Designing a minibinder for a Vibrio phage tail assembly protein

Target sequence: MSETQKFKTEEKIRLAFPYEHNGEQITELVMRRPKVRDQIKLKGKCGTAHQPKVKQGSKEFYDNFDRDVEMFSMLCDVPVDLFYAMDNGDYTKCSSAYMELSQPCSVTTSET

Starting binder, 77 residues: SIFFYMMESYKKALSKSRSRKVRRAIRKADRLIEELKAVAASDKYKSDDARDAAYMALMMQFQQELYILMKAAKALQ

All structures here are computer models, and every effect on binding is predicted from them rather than measured.

How does F3K/D52E/M70V compare with the starting binder?

Prediction: It is expected to be a weaker binder, and has no reliable modelled position. Originally, F3 in helix 1 packs against target D68, S95, Y98 and M99. In helix 3, D52 forms a salt bridge with target K43, and M70 touches target S96, M99 and E100. Charging a greasy contact, lengthening the acid or shortening the methionine could each be responsible.

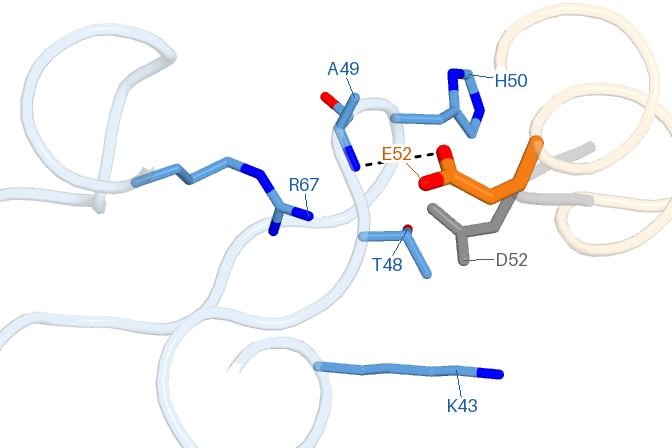
D52E beside target K43, T48, A49 and H50, with the old side chain gray, the new one orange and target residues blue. Only one of the repeated predictions is pictured each time, with dashes for its possible hydrogen bonds; the text goes by what most predictions agree on, which may be fewer bonds.

What does I2T/K28I do to the starting binder?

Prediction: The pair is predicted to be harmless but no improvement, so neither mutation is kept. I2 packs against target Y91 and S95. Threonine keeps the backbone hydrogen bond to target D68, trades S95 for F65 and adds hydrogen bonds to D68 and Y91. These may offset the loss of binder D52's salt bridge. Position 28, in helix 2, has no lasting target contact either way.

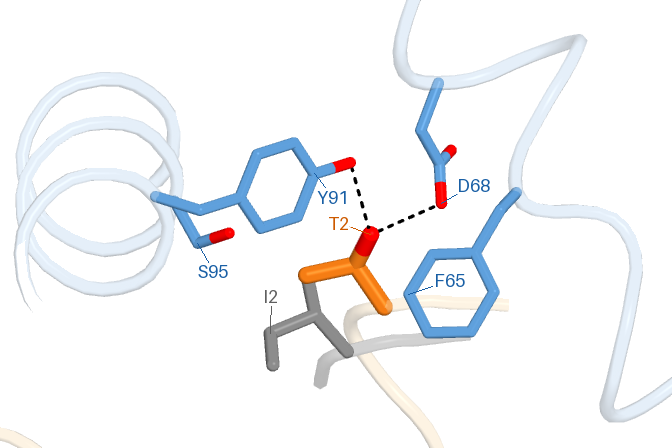
I2T with target F65, D68, Y91 and S95.

How does R24Q/D52P fare?

Prediction: It is expected to hurt badly, and its placement is uncertain. R24 in helix 2 has no stable hold on the target, whereas D52 meets target K43 and T48. Proline is the likelier culprit, since it removes the charge and can distort a helix.

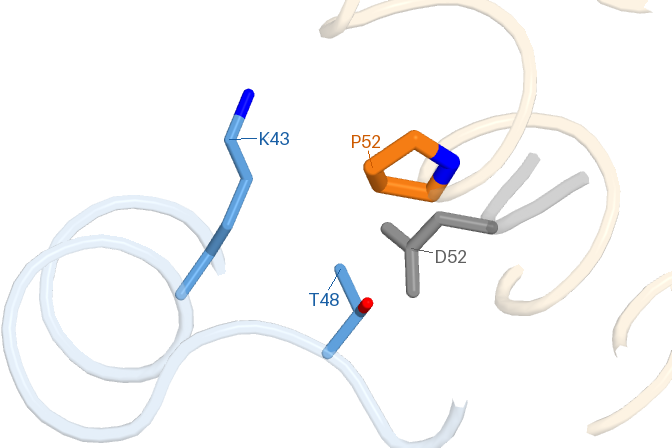
D52P near target K43 and T48.

What about A40E/D49Q/D52Q?

Prediction: Weaker binding is expected, with no dependable binding position. A40 in helix 2 only grazes target H50, but both helix 3 aspartates pair with target K43. Glutamine can hydrogen-bond yet offers that lysine no opposite charge, which may explain the loss.

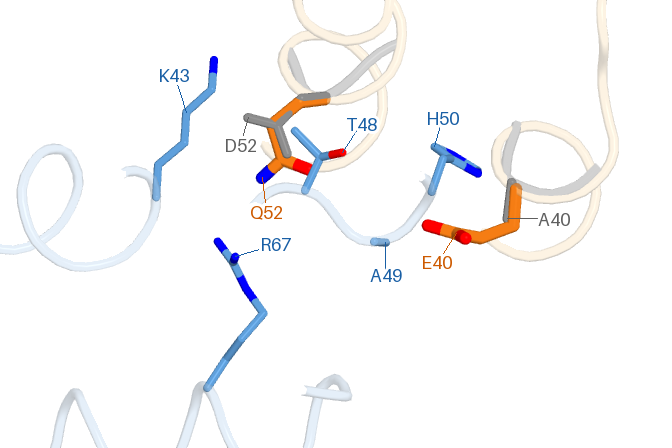
D52Q and A40E near target K43, T48 and H50, with the variant overlaid on the earlier design's pose.

What follows from D48E/D52E/M70Q?

Prediction: These mutations are predicted to be harmful, and the new contacts cannot be trusted. Binder D48 only brushes target T48, H50 and Q51. Both acids keep their charge but grow longer, while glutamine puts a polar group where M70 meets target M99. Either reach or polarity could be the problem.

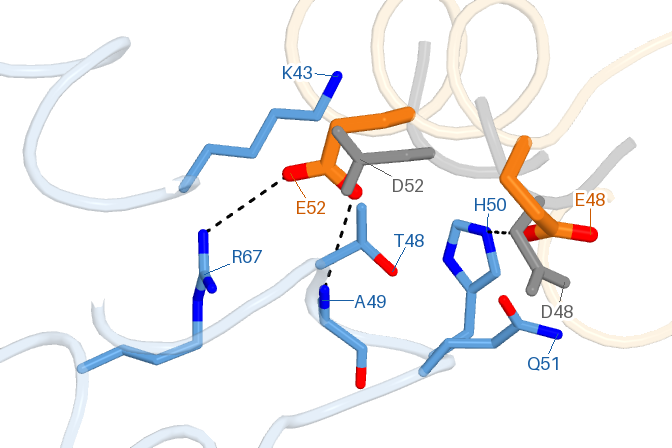
D52E and D48E near target K43, T48, H50 and Q51.

How does D49Q/D52T compare?

Prediction: This variant is expected to bind more weakly, again without a reliable placement. Both acidic partners of target K43 become neutral, and threonine is less suited to a helix. Charge cannot explain every result at position 52, since the glutamate variants also lose ground.

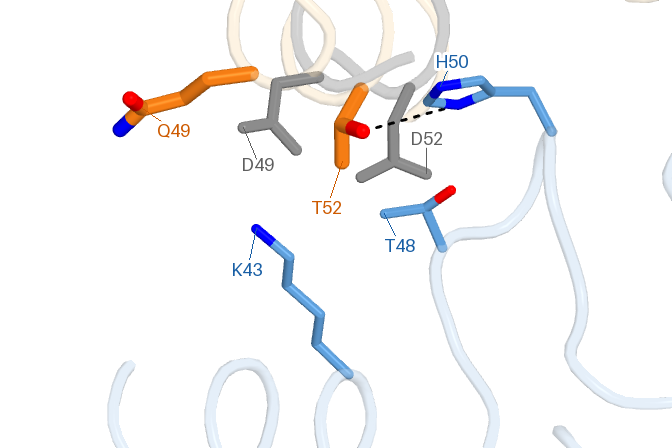
D52T and D49Q beside target K43, T48 and H50.

What is the effect of S1A/K28R?

Prediction: Little change is expected, and the starting binder remains the current lead. At the binder's tip, S1 touches target N64 and hydrogen-bonds to D68. Alanine instead bonds through its backbone to target D63, perhaps compensating. Position 28 still has no steady partner, and binder Y67 loses contact with target M99.

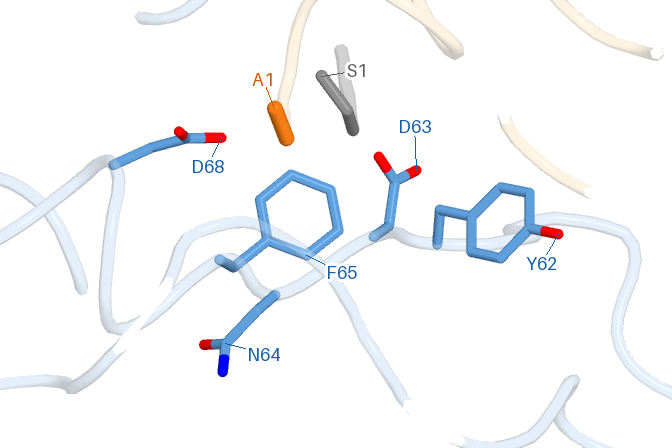
S1A with target D63, N64 and D68.

What happens with R51Q/Y67L, both in helix 3?

Prediction: The pair is expected to help, and becomes the current lead. Glutamine preserves R51's packing and hydrogen bond with target H50, so a positive charge seems unnecessary. Leucine stays against target E100 and Q103 but gives up tyrosine's M99 contact and E100 hydrogen bond. Binder M70 also loses target M99, and K71 its salt bridge to target E100. The contacts do not explain the gain.

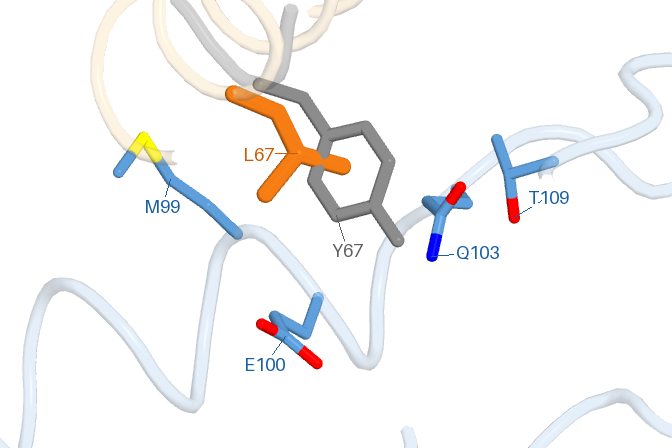
Y67L beside target M99, E100 and Q103.

How does F3N/K37W/Q63L affect the current lead?

Prediction: A much weaker binder is expected, with no trustworthy position. In the lead, F3 rests on target S95, Y98 and M99, K37 in helix 2 on target F61, and Q63 in helix 3 on target M99. Small, polar asparagine probably suits the first patch poorly, though the bulky tryptophan or the leucine may contribute.

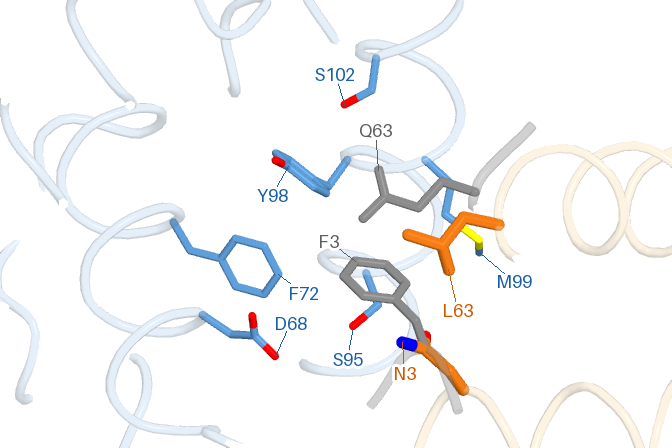
F3N and Q63L near target S95, Y98, M99 and S102.

What does D48E/Q51H/L66I do, all within helix 3?

Prediction: It is predicted to be very harmful, although the contacts change little. Glutamate now packs against target T48, histidine retains glutamine's interactions with target H50, and isoleucine stays on target M99. Binder Q64 loses target P104, which hardly accounts for so large a drop.

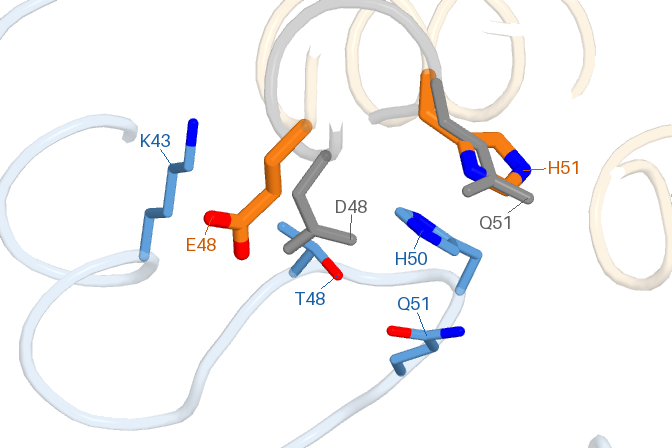
D48E and Q51H with target T48, H50 and Q51.

How does M6R/L36M/K71Y fare?

Prediction: This variant is expected to be a stronger binder and becomes the current lead. M6 in helix 1 packs against target S95 and M99. Arginine instead lies against target T92 and hydrogen-bonds to its backbone and to S95 and S96. Position 36 loses a faint contact with target F61, while position 71 still only skims target E100. A long hydrogen-bond donor suits those hydroxyl-bearing residues, making M6R the plausible, though untested, source of the gain.

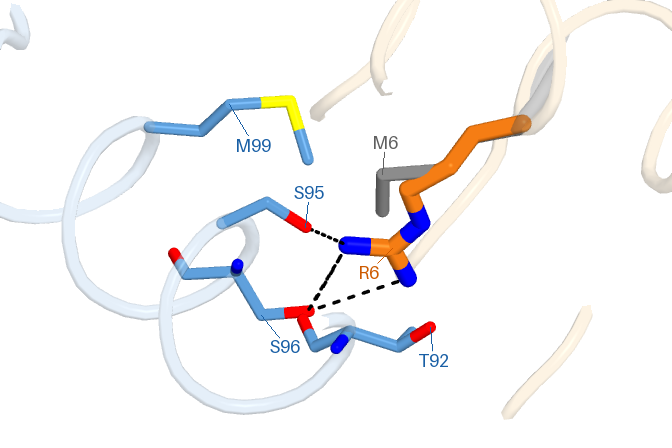
M6R with target T92, S95, S96 and M99.

What comes of I2F/L66V?

Prediction: The pair is expected to hurt and is not kept. Phenylalanine retains isoleucine's contacts with target F65, D68, Y91 and S95 and adds T92, while valine stays on target M99. However, binder F3 loses target S95, and binder Y5 loses target F65. The adjacent rings at positions 2 and 3 may crowd each other.

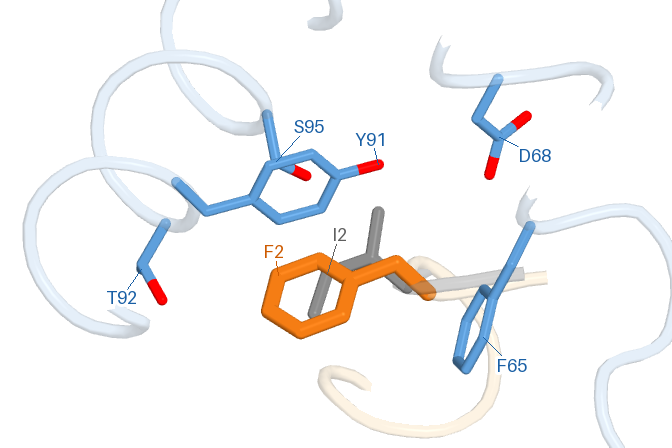
I2F among target F65, D68, Y91, T92 and S95.

What about S1M/Y5N/D52R?

Prediction: Far weaker binding is expected, and the binder cannot be placed with confidence. In the lead, S1 hydrogen-bonds to target Y62 and D68, Y5 in helix 1 bonds to target D63 and packs on F65, and D52 engages target K43, T48 and A49. The variant removes a hydroxyl and an aromatic ring, and arginine may repel K43.

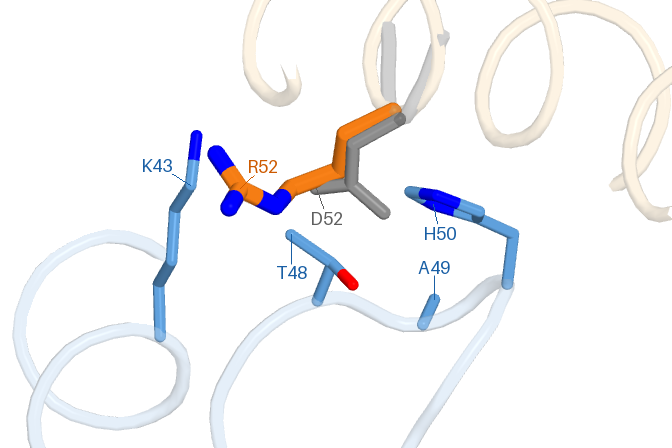
D52R near target K43, T48, A49 and H50, with the variant overlaid on the earlier design's pose.

How does S1L/F4Q compare?

Prediction: These mutations are expected to hurt greatly, leaving the placement in doubt. Leucine lacks serine's hydroxyl for bonding to target D68, and glutamine replaces the helix 1 ring that rests on target Y62. Since the earlier S1A variant is tolerated, leucine's bulk or the lost ring seems likelier to matter than the hydroxyl.

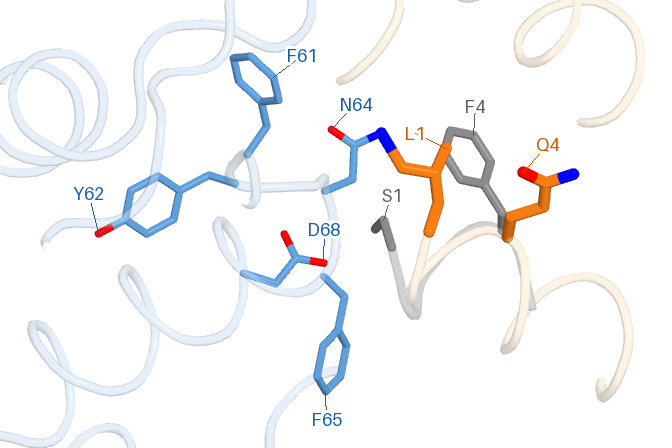
S1L and F4Q near target F61, Y62 and D68.

What happens with I2F/F3L/L66V?

Prediction: The combination is predicted to be helpful and becomes the current lead. Unlike I2, F2 reaches target F72, Y98 and M99, leaving Y91 but keeping F65, D68 and S95. Position 3 withdraws from target S95 and Y98 to M99 alone, which V66 also still touches. Binder Q63 gains a hydrogen bond to target S102, while S1 and R6 lose theirs to target D68 and T92. Only F3L separates this variant from I2F/L66V, so it makes the difference here, probably by leaving room for F2.

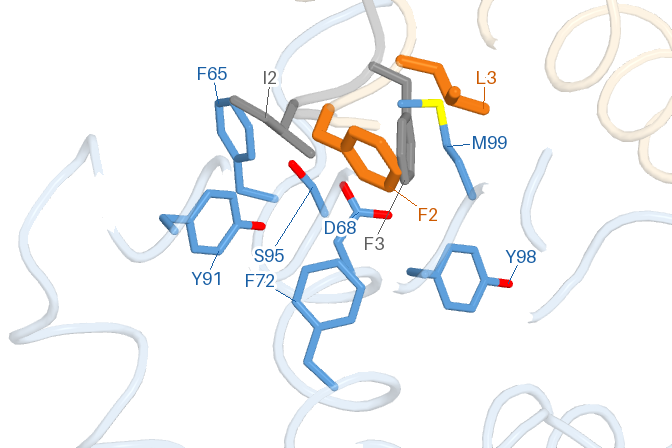
I2F and F3L with target F65, F72, S95, Y98 and M99.

What is the effect of L3Y/Y5R/D48H?

Prediction: It is expected to be a far weaker binder, despite added contacts. Tyrosine touches target Y98 as well as M99, arginine stays on target F65 and forms a salt bridge with D63, and position 48 remains peripheral. Binder R6 and M70 gain contacts, but Q63 loses target M99 and S102. A ring at position 3 may again compete with F2, though the cause is not isolated.

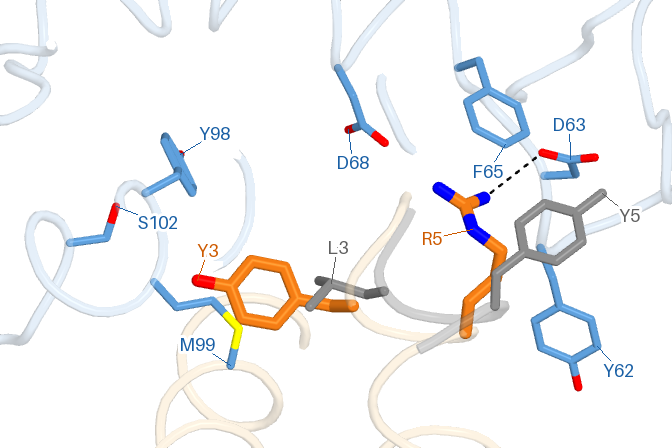
Y5R and L3Y near target D63, F65, Y98 and M99.

How does F2I/Q63R/V66L fare?

Prediction: The set is predicted to be harmful and is not kept. Isoleucine returns to target Y91, giving up phenylalanine's contacts with F72, Y98 and M99. Arginine keeps the bond to target S102 but shifts from M99 to Y98, and position 66 stays on M99. Binder S1 and R6 regain their hydrogen bonds, apparently too little to offset the reduced hydrophobic packing.

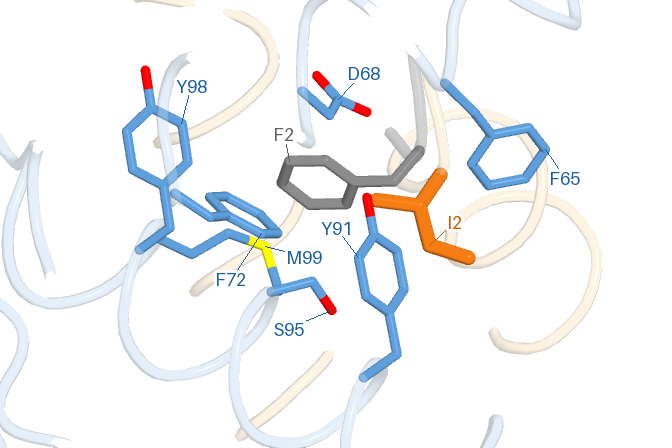
F2I with target F65, F72, Y91, Y98 and M99.

The best design carries I2F/F3L/M6R/L36M/R51Q/L66V/Y67L/K71Y. It has a confidently modelled interface and is expected to bind far more strongly than the starting binder.

Final sequence: SFLFYRMESYKKALSKSRSRKVRRAIRKADRLIEEMKAVAASDKYKSDDAQDAAYMALMMQFQQEVLILMYAAKALQ

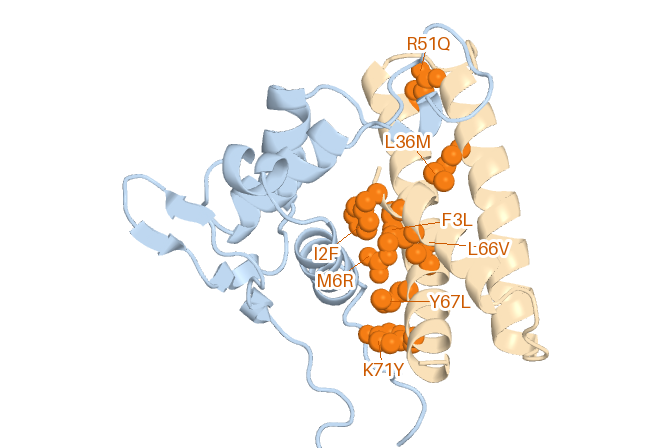
The final complex, with the target pale blue, the binder pale orange and side chains that differ from the start as orange spheres.

The predictions favor hydrophobic coverage of target F65, F72, Y98 and M99, with an aromatic ring at binder position 2 and a smaller leucine at 3. Nonpolar side chains at 66, 67 and 70 extend that coverage from target M99 toward S96, E100 and Q103, while binder F4 and Y5 rest on target F61, Y62 and F65. The favored polar partners are binder R6 for target S95 and S96, Q63 for target S102, Q51 for target H50, and aspartates at 49 and 52 for target K43 and the T48 to H50 loop.

The predictions disfavor variants that replace D52, put a bulky residue at position 1, put lysine or asparagine at 3, remove the ring at 4 or 5, or place rings at both 2 and 3. Most of these changes come bundled with others, so the pattern is firmer than any single assignment of cause.